Designing a minibinder against archaeal prefoldin subunit beta

The target is the beta subunit of archaeal prefoldin, a chaperone that holds unfolded proteins. The binder is a 63-residue miniprotein.

Target sequence: MDNIPPKVQNQIAQFQQLTQQIQMVTTQKIQLEAQGKELDRTVQELEKAPEDSAVFKNVGTLLVQVKDRQSLVTELKEQKETVEVRVKTLERQDKHLRERHQTLQSQITQALQGGSAKASDEDSN

Starting binder: MPDEVGNPVVKADSSDAEAALRRIARLLRQGVTFFIIIIPSDDDDDRRRFIRRVLRLMRRAAQ

Co-folded model of the target and the binder:
């Protein structure tokens, strides 16, 4: 354990950091995807609601009647577009983090195996 | 305040007003801070009574 070269110890620390970053990005993505599904459901319910329905939204501790439903639907669709952009950004981050994570895993494996093989090769030489 | 994206919708009609209130109470206990209420009934007195009850629930949750 204490015989791991400092360079490899640093690579292991970076690998652990990447693992934590992937977990954070995955959690954020799942949360945003759930939010997007709720926005879709809300828009569908607003579009299906009879024209004579009363619609309210909360503002802090107040309920405010929505007189222009189409403005609310437009606002919710814009929020959904924002969520979609953020999900795509997290997907790109996830892909990059996982690629770096896999590369670093291979480098650590090779360094630990190569260290043993290098020591064996030096003895053979 | 940051708005939560993905706002739950509660539909309240006269036959289901108590169920709608129970759902709103549940959402407030779960920490949901933004929701939209659709009231299909046009009876003004029933609508006003329902909204007063929702406001009481929201005030209790904020305390």
């Amino acid at each position: 354990m204490d015989n791991i070269p400092p360079k490899v110890q640093n690579q292991i620390a970076q690998f652990q950091q990447l693992t934590q970053q992937i977990q954070m990005v995955t959690t954020q993505k799942i949360q945003l995807e759930a939010q997007g599904k709720e926005l879709d459901r809300t828009v569908q319910e607003l579009e299906k609601a009879p024209e004579d329905s009363a619609v309210f939204k909360n503002v802090g501790t107040l309920l405010v009647q929505v007189k222009d439903r189409q403005s609310l639907v437009t606002e919710l669709k814009e929020q959904k577009e924002t969520v979609e952009v953020r999900v795509k950004t997290l997907e790109r981050q996830d892909k990059h983090l996982r690629e770096r994570h896999q590369t670093l895993q291979s480098q650590i494996t090779q360094a630990l195996q190569g260290g043993s093989a290098k020591a064996s090769d030096e003895d053979s030489n | 305040m940051p708005d939560e994206v993905g706002n739950p919708v509660v539909k309240a009609d006269s036959s289901d007003a108590e169920a709608a209130l129970r759902r709103i109470a549940r959402l407030l206990r779960q920490g949901v801070t933004f929701f939209i209420i659709i009231i299909p009934s046009d009876d003004d007195d029933d609508r006003r009574r329902f909204i007063r009850r929702v406001l009481r629930l929201m005030r209790r949750a904020a305390q």

The site combines two target helices (stretches Q35 to L46 and L72 to Q79) with a hairpin running from A54 to L63. At the start, the binder's second strand pairs with that hairpin, its second helix lies over target F56, L62 and L63, and its N-terminal stretch follows target Q35, T42 and E45. All structures and effects described here come from prediction and may not reflect real binding. Each round modifies the best design so far and is compared with it.

Round 1. The change is I38→L, in the binder's second strand, where the isoleucine rests against target E45, L46, A49 and V55. If it were made, binding would probably be compromised. The variant cannot be placed on the target with confidence, so its contacts are unknown. Leucine is just as large and greasy, which suggests that shape matters: isoleucine branches at the beta carbon and generally suits strands better. I38 stays.

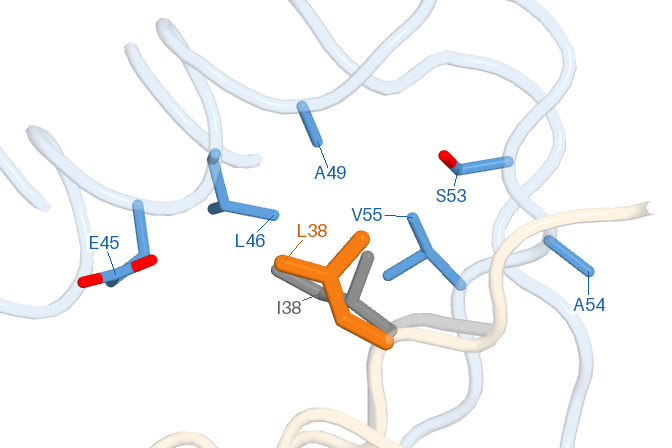
Binder I38→L near target E45, L46, A49 and V55, with the old side chain gray, the new one orange and target residues blue. Each close-up shows one of several predicted models, with close polar atoms joined by dashes; a bond that most other predictions lack is treated as absent in the text.

Round 2. I36→H alters the same strand, at a residue that only grazes target T42, L46, V55, F56, K57, L72 and L76. Due to this change, the predicted interaction is badly undermined, and no reliable binding mode emerges. The surroundings are largely nonpolar, so a polar ring is probably a poor fit, however light the original contacts look. The change is dropped.

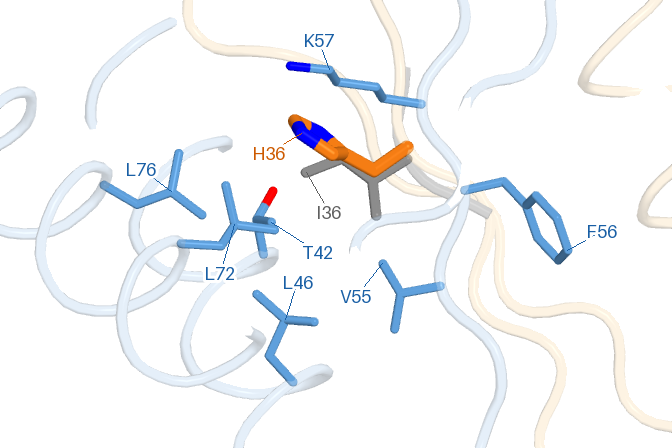
Binder I36→H among target T42, L46, V55, L72 and L76.

Round 3. I36→E + R47→K revisits that strand position and replaces an arginine of the second helix that leans on target F56. Probably, the pair leaves the binder holding the target far less tightly. Its placement is again uncertain. Burying a carboxylate among leucines and valine would be costly, in line with round 2, though the lysine may contribute too. Neither is kept.

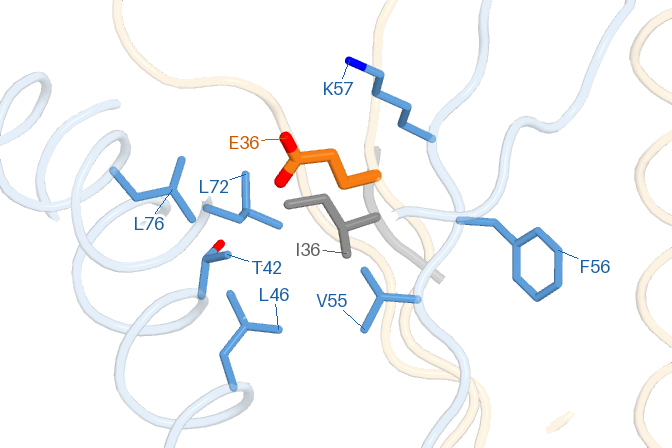
Binder I36→E with target T42, L46, V55, K57 and L72 around it.

Round 4. Next comes G6→H + P40→Q + R47→P + I51→M. Loop residues G6 and P40 brush target Q35 and S53 respectively, while in the second helix R47 meets target F56 and I51 meets F56 and L63. The predicted binding verdict is that it worsens. H6 hydrogen-bonds to target Q35, Q40 skims target P50 and S53, and M51 keeps the isoleucine's partners, but P47 has no lasting contact. Proline can disrupt a helix, making it one suspect, but the four effects cannot be separated. All are discarded.

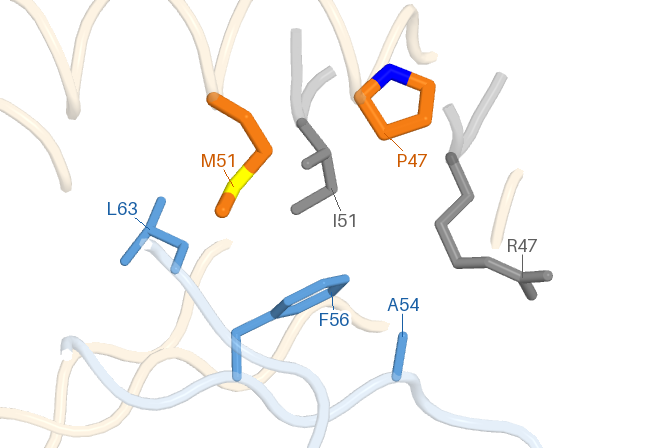
Binder I51→M and R47→P beside target A54, F56 and L63.

Round 5. L55→Y + M58→L changes the later part of the second helix, where L55 touches target L62 and L63, and M58 touches target N58, T61 and L63. Against the best design so far, this variant roughly ties on predicted affinity. Y55 keeps both leucine contacts and hydrogen-bonds to the target L63 backbone, while L58 keeps target T61 and L63 but loses N58. Binder R47 gains target A54, but binder F35 loses a hydrogen bond to target N58 and binder I38 loses target A49. Gains and losses may cancel, and the pair is not adopted.

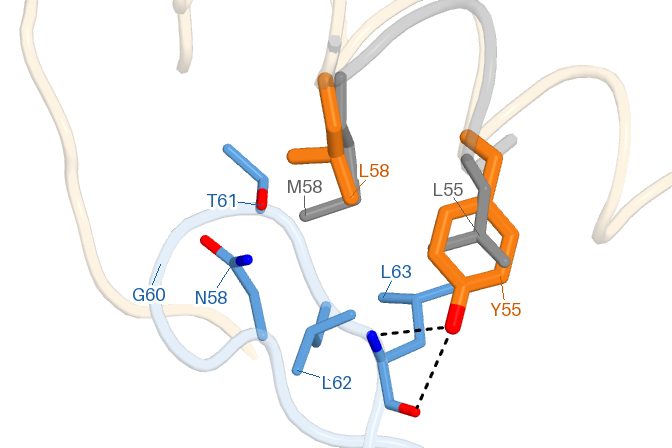
Binder M58→L and L55→Y against target N58, T61, L62 and L63.

Round 6. I51→M now appears alone, at the helix residue that sits against target F56 and L63. Expected affinity following this change turns out lower, and the model is unsure where the binder sits. Methionine is hydrophobic but longer and more flexible, so the patch may prefer isoleucine's compact shape. This change could also account for some of the loss in round 4. I51 remains.

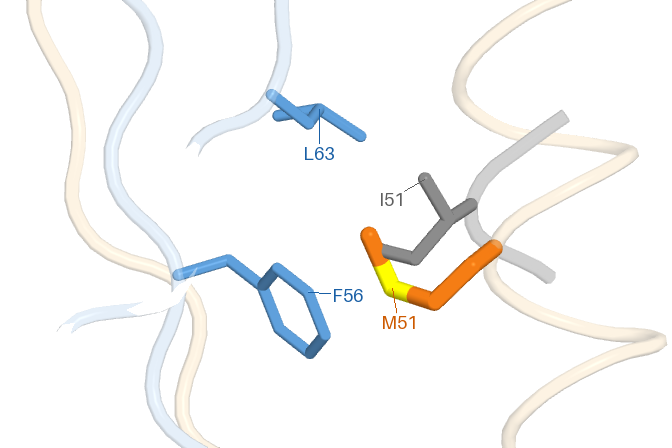
Binder I51→M next to target F56 and L63.

Round 7. F34→L + I51→R pairs a strand residue in faint contact with target K57 and N58 with the same helix position over target F56 and L63. If both were made, binding would probably suffer. No trustworthy complex is obtained. A long, charged arginine seems ill suited to that nonpolar patch, although the leucine's share is unknown. Both are set aside.

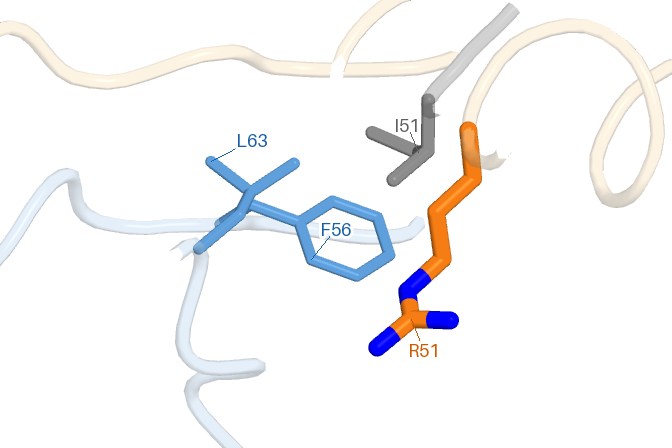
Binder I51→R facing target F56 and L63.

Round 8. In G6→V + F34→Q, the loop glycine has only a glancing contact with target Q35, as the strand phenylalanine does with target K57 and N58. Due to the pair, the modelled interaction is reinforced. V6 settles against target Q35 and E38, while Q34 stays as peripheral as its predecessor. Binder N7 also picks up target L76, binder P8 target E38, and binder M58 target L62. Valine may add surface and steady the loop along the target helix, but neither change is tested alone. Both are carried forward.

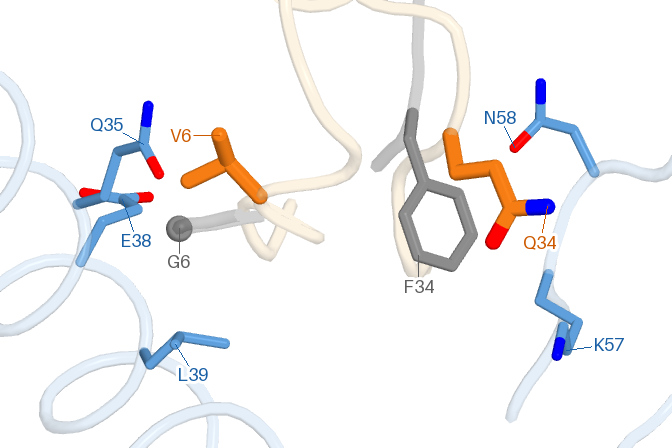
Binder G6→V and F34→Q with target Q35, E38, K57 and N58.

Round 9. M58→K replaces the helix methionine lying against target N58, T61, L62 and L63. Probably, it leaves the binder gripping the target more tightly. K58 trades that packing for hydrogen bonds to target N58 and the G60 backbone. Binder T33 gains a backbone pairing with target G60, binder V9 a backbone hydrogen bond to target T42, and binder I36 firmer contact with T42. Meanwhile binder I37 and V54 lose target L63, and binder F35 loses a hydrogen bond to target N58. The hairpin's turn offers polar groups, which lysine can reach and presumably serves better than methionine or leucine. K58 is kept.

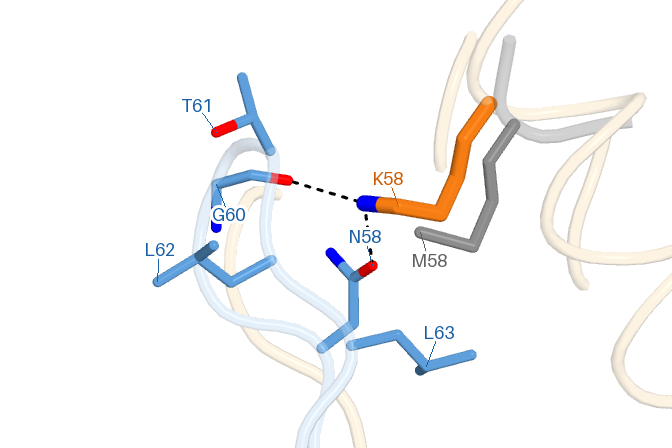
Binder M58→K by target N58, G60, T61, L62 and L63.

Round 10. I51→W puts a large aromatic at the helix position contacting target F56 and L63. The computed verdict on binding is that it is much worse. Tryptophan reaches both residues, but binder L55 loses target L63 and binder V9 loses its backbone hydrogen bond to target T42. The bulky ring may push the binder out of position. Every replacement tried here has been longer or larger than isoleucine, which stays.

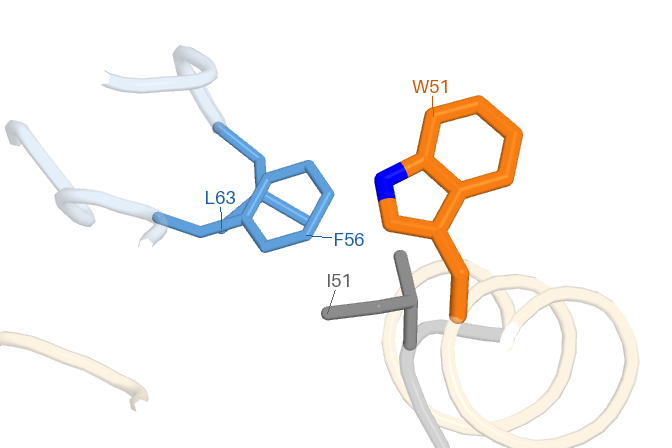
Binder I51→W alongside target F56 and L63.

Round 11. R56→E reverses the charge of a second-helix residue with no persistent target contact. Against the best design so far, the variant comes out about level on predicted affinity. The glutamate makes no stable contact either, which likely explains why the charge matters little. R56 is retained.

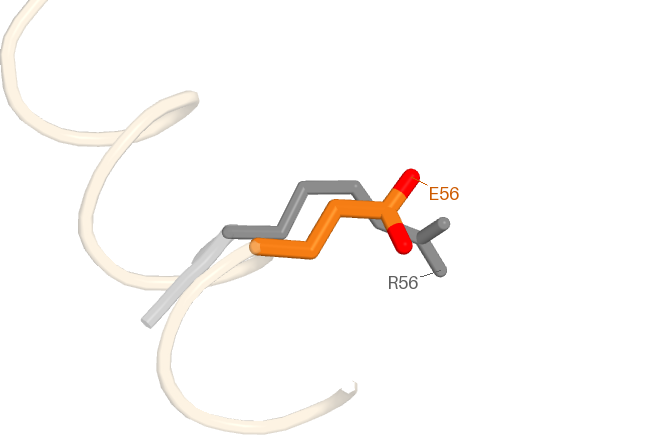
Binder R56→E, with no target residue near enough to be drawn.

Round 12. F35→H changes a strand residue that pairs with target N58 through the backbone and also lies against it. Predicted affinity following this change turns out far lower. H35 keeps both interactions and adds a hydrogen bond to target N58, and binder K58 gains contact with target L62. However, binder V9 and T33 lose backbone hydrogen bonds to target T42 and N58 respectively. The local contacts do not explain so large a drop; perhaps phenylalanine supports the binder's own fold. F35 stays.

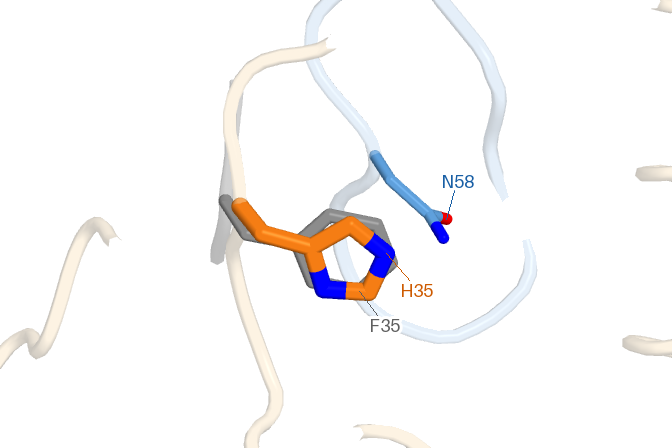
Binder F35→H beside target N58.

Round 13. The changes are R23→M + I38→S + D42→E + I51→P. R23, in the first helix, forms a salt bridge with target E38, and I38 nestles against target E45 and L46. Loop residue D42 sits near the like-charged target D52, and I51 covers target F56 and L63. If all four were made, binding would probably be severely compromised. The model finds no dependable arrangement. Removing a salt bridge, shrinking a hydrophobic contact and putting proline in a helix could each hurt, so none can be singled out. None is kept.

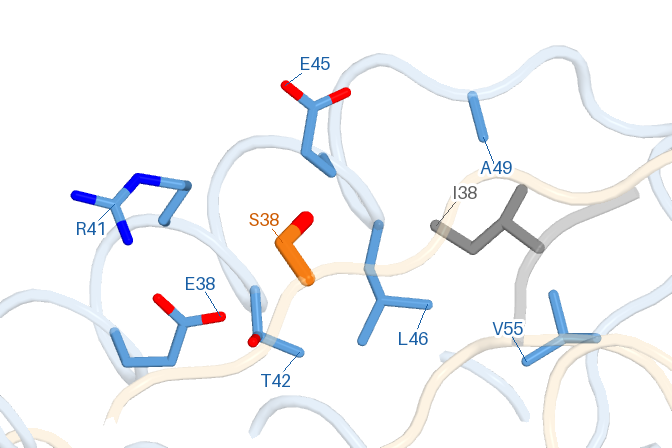
Binder I38→S, with the variant laid onto the earlier design's pose, near target E45, L46, A49 and V55.

Round 14. V9→S + F35→I involves both binder strands. V9 hydrogen-bonds through its backbone to target E38 and T42 and touches target R41, T42 and E45, while F35 pairs with and leans on target N58. Due to these changes, the predicted interaction is undermined. S9 keeps the backbone bonds and adds a hydrogen bond to target T42, but loses R41 and E45. I35 keeps only the backbone pairing, and binder V54 regains target L63. Lost side-chain packing at either position plausibly outweighs the gains. The pair is dropped.

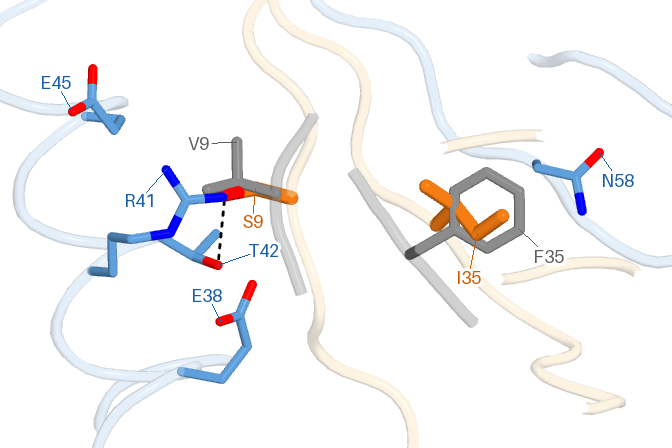
Binder V9→S and F35→I with target R41, T42, E45 and N58.

Round 15. R23→Y + F35→G + P40→I + R47→H replaces the salt-bridge partner of target E38, the strand residue against target N58, a loop proline skimming target S53, and a helix arginine now touching target A54. Probably, the set leaves the binder much more loosely bound. Its position on the target is unresolved. Glycine removes the ring and is poor at holding a strand, which fits the other results at position 35, but any of the four may contribute. All are discarded.

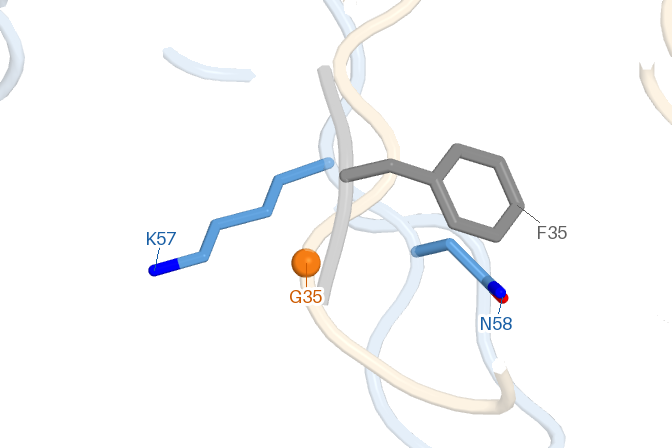
Binder F35→G near target K57 and N58.

Round 16. P40→T changes only the loop proline at the fringe of target S53. The predicted verdict is that binding holds about steady. Threonine makes just light contact with target P50 and S53, so this edge position seems to contribute little either way. P40 remains.

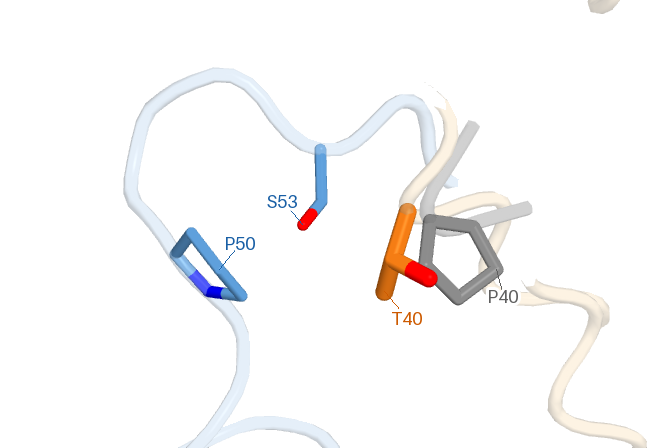
Binder P40→T close to target P50 and S53.

Round 17. The changes are M1→S + I36→V + D42→V + L55→R. The terminal M1 grazes target Q28 and Q31, strand residue I36 contacts target T42, K57 and L72, loop residue D42 lies near target D52, and helix residue L55 touches target L63. Against the best design so far, this variant wins on predicted affinity. S1 and V42 have no regular target contact, V36 keeps target T42 and L72, and R55 still meets target L63. Binder Q34 gains target V59, and binder V54 regains target L63. Removing the repulsion between aspartates may help, and valine preserves the nonpolar, beta-branched character of position 36, but credit cannot be divided. All four are kept.

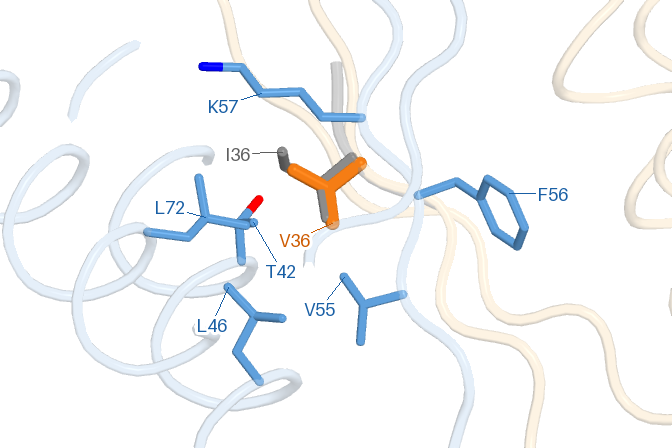
Binder I36→V amid target T42, L46, V55, K57 and L72.

The best design overall is that of round 17, carrying M1→S + G6→V + F34→Q + I36→V + D42→V + L55→R + M58→K. It is predicted to bind far better than the start, and its interface is modelled with confidence.

Final binder: SPDEVVNPVVKADSSDAEAALRRIARLLRQGVTQFVIIIPSVDDDDRRRFIRRVRRLKRRAAQ

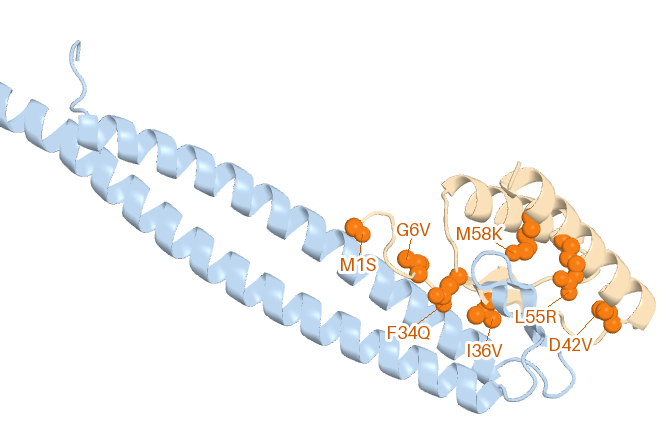
The whole final complex, with the target pale blue, the binder pale orange and side chains that differ from the start as orange spheres.

The predictions favor a binder strand whose backbone, at F35, I37 and I39, pairs with target N58, F56 and A54. Along that strand they favor phenylalanine at 35, isoleucine or valine at 36 toward target T42 and L72, and isoleucine at 38 against target E45, L46 and A49. The second helix does best with isoleucine at 51 over target F56 and L63, and lysine at 58 bonding to the turn at target N58 and G60. Along the target helix, the favored design has valines at binder positions 6 and 9 and a salt bridge from binder K11 to target E45. It also lacks an acid at binder position 42, near target D52, though that benefit is not isolated.

The predictions argue against polar side chains at binder position 36, longer or bulkier ones at 51, leucine at 38 and replacing the phenylalanine at 35. An added hydrogen bond is not enough when packing or backbone bonds are lost. Binder positions 40 and 56 appear tolerant of the single changes tried, and position 55 seems to accept varied side chains that still reach target L63.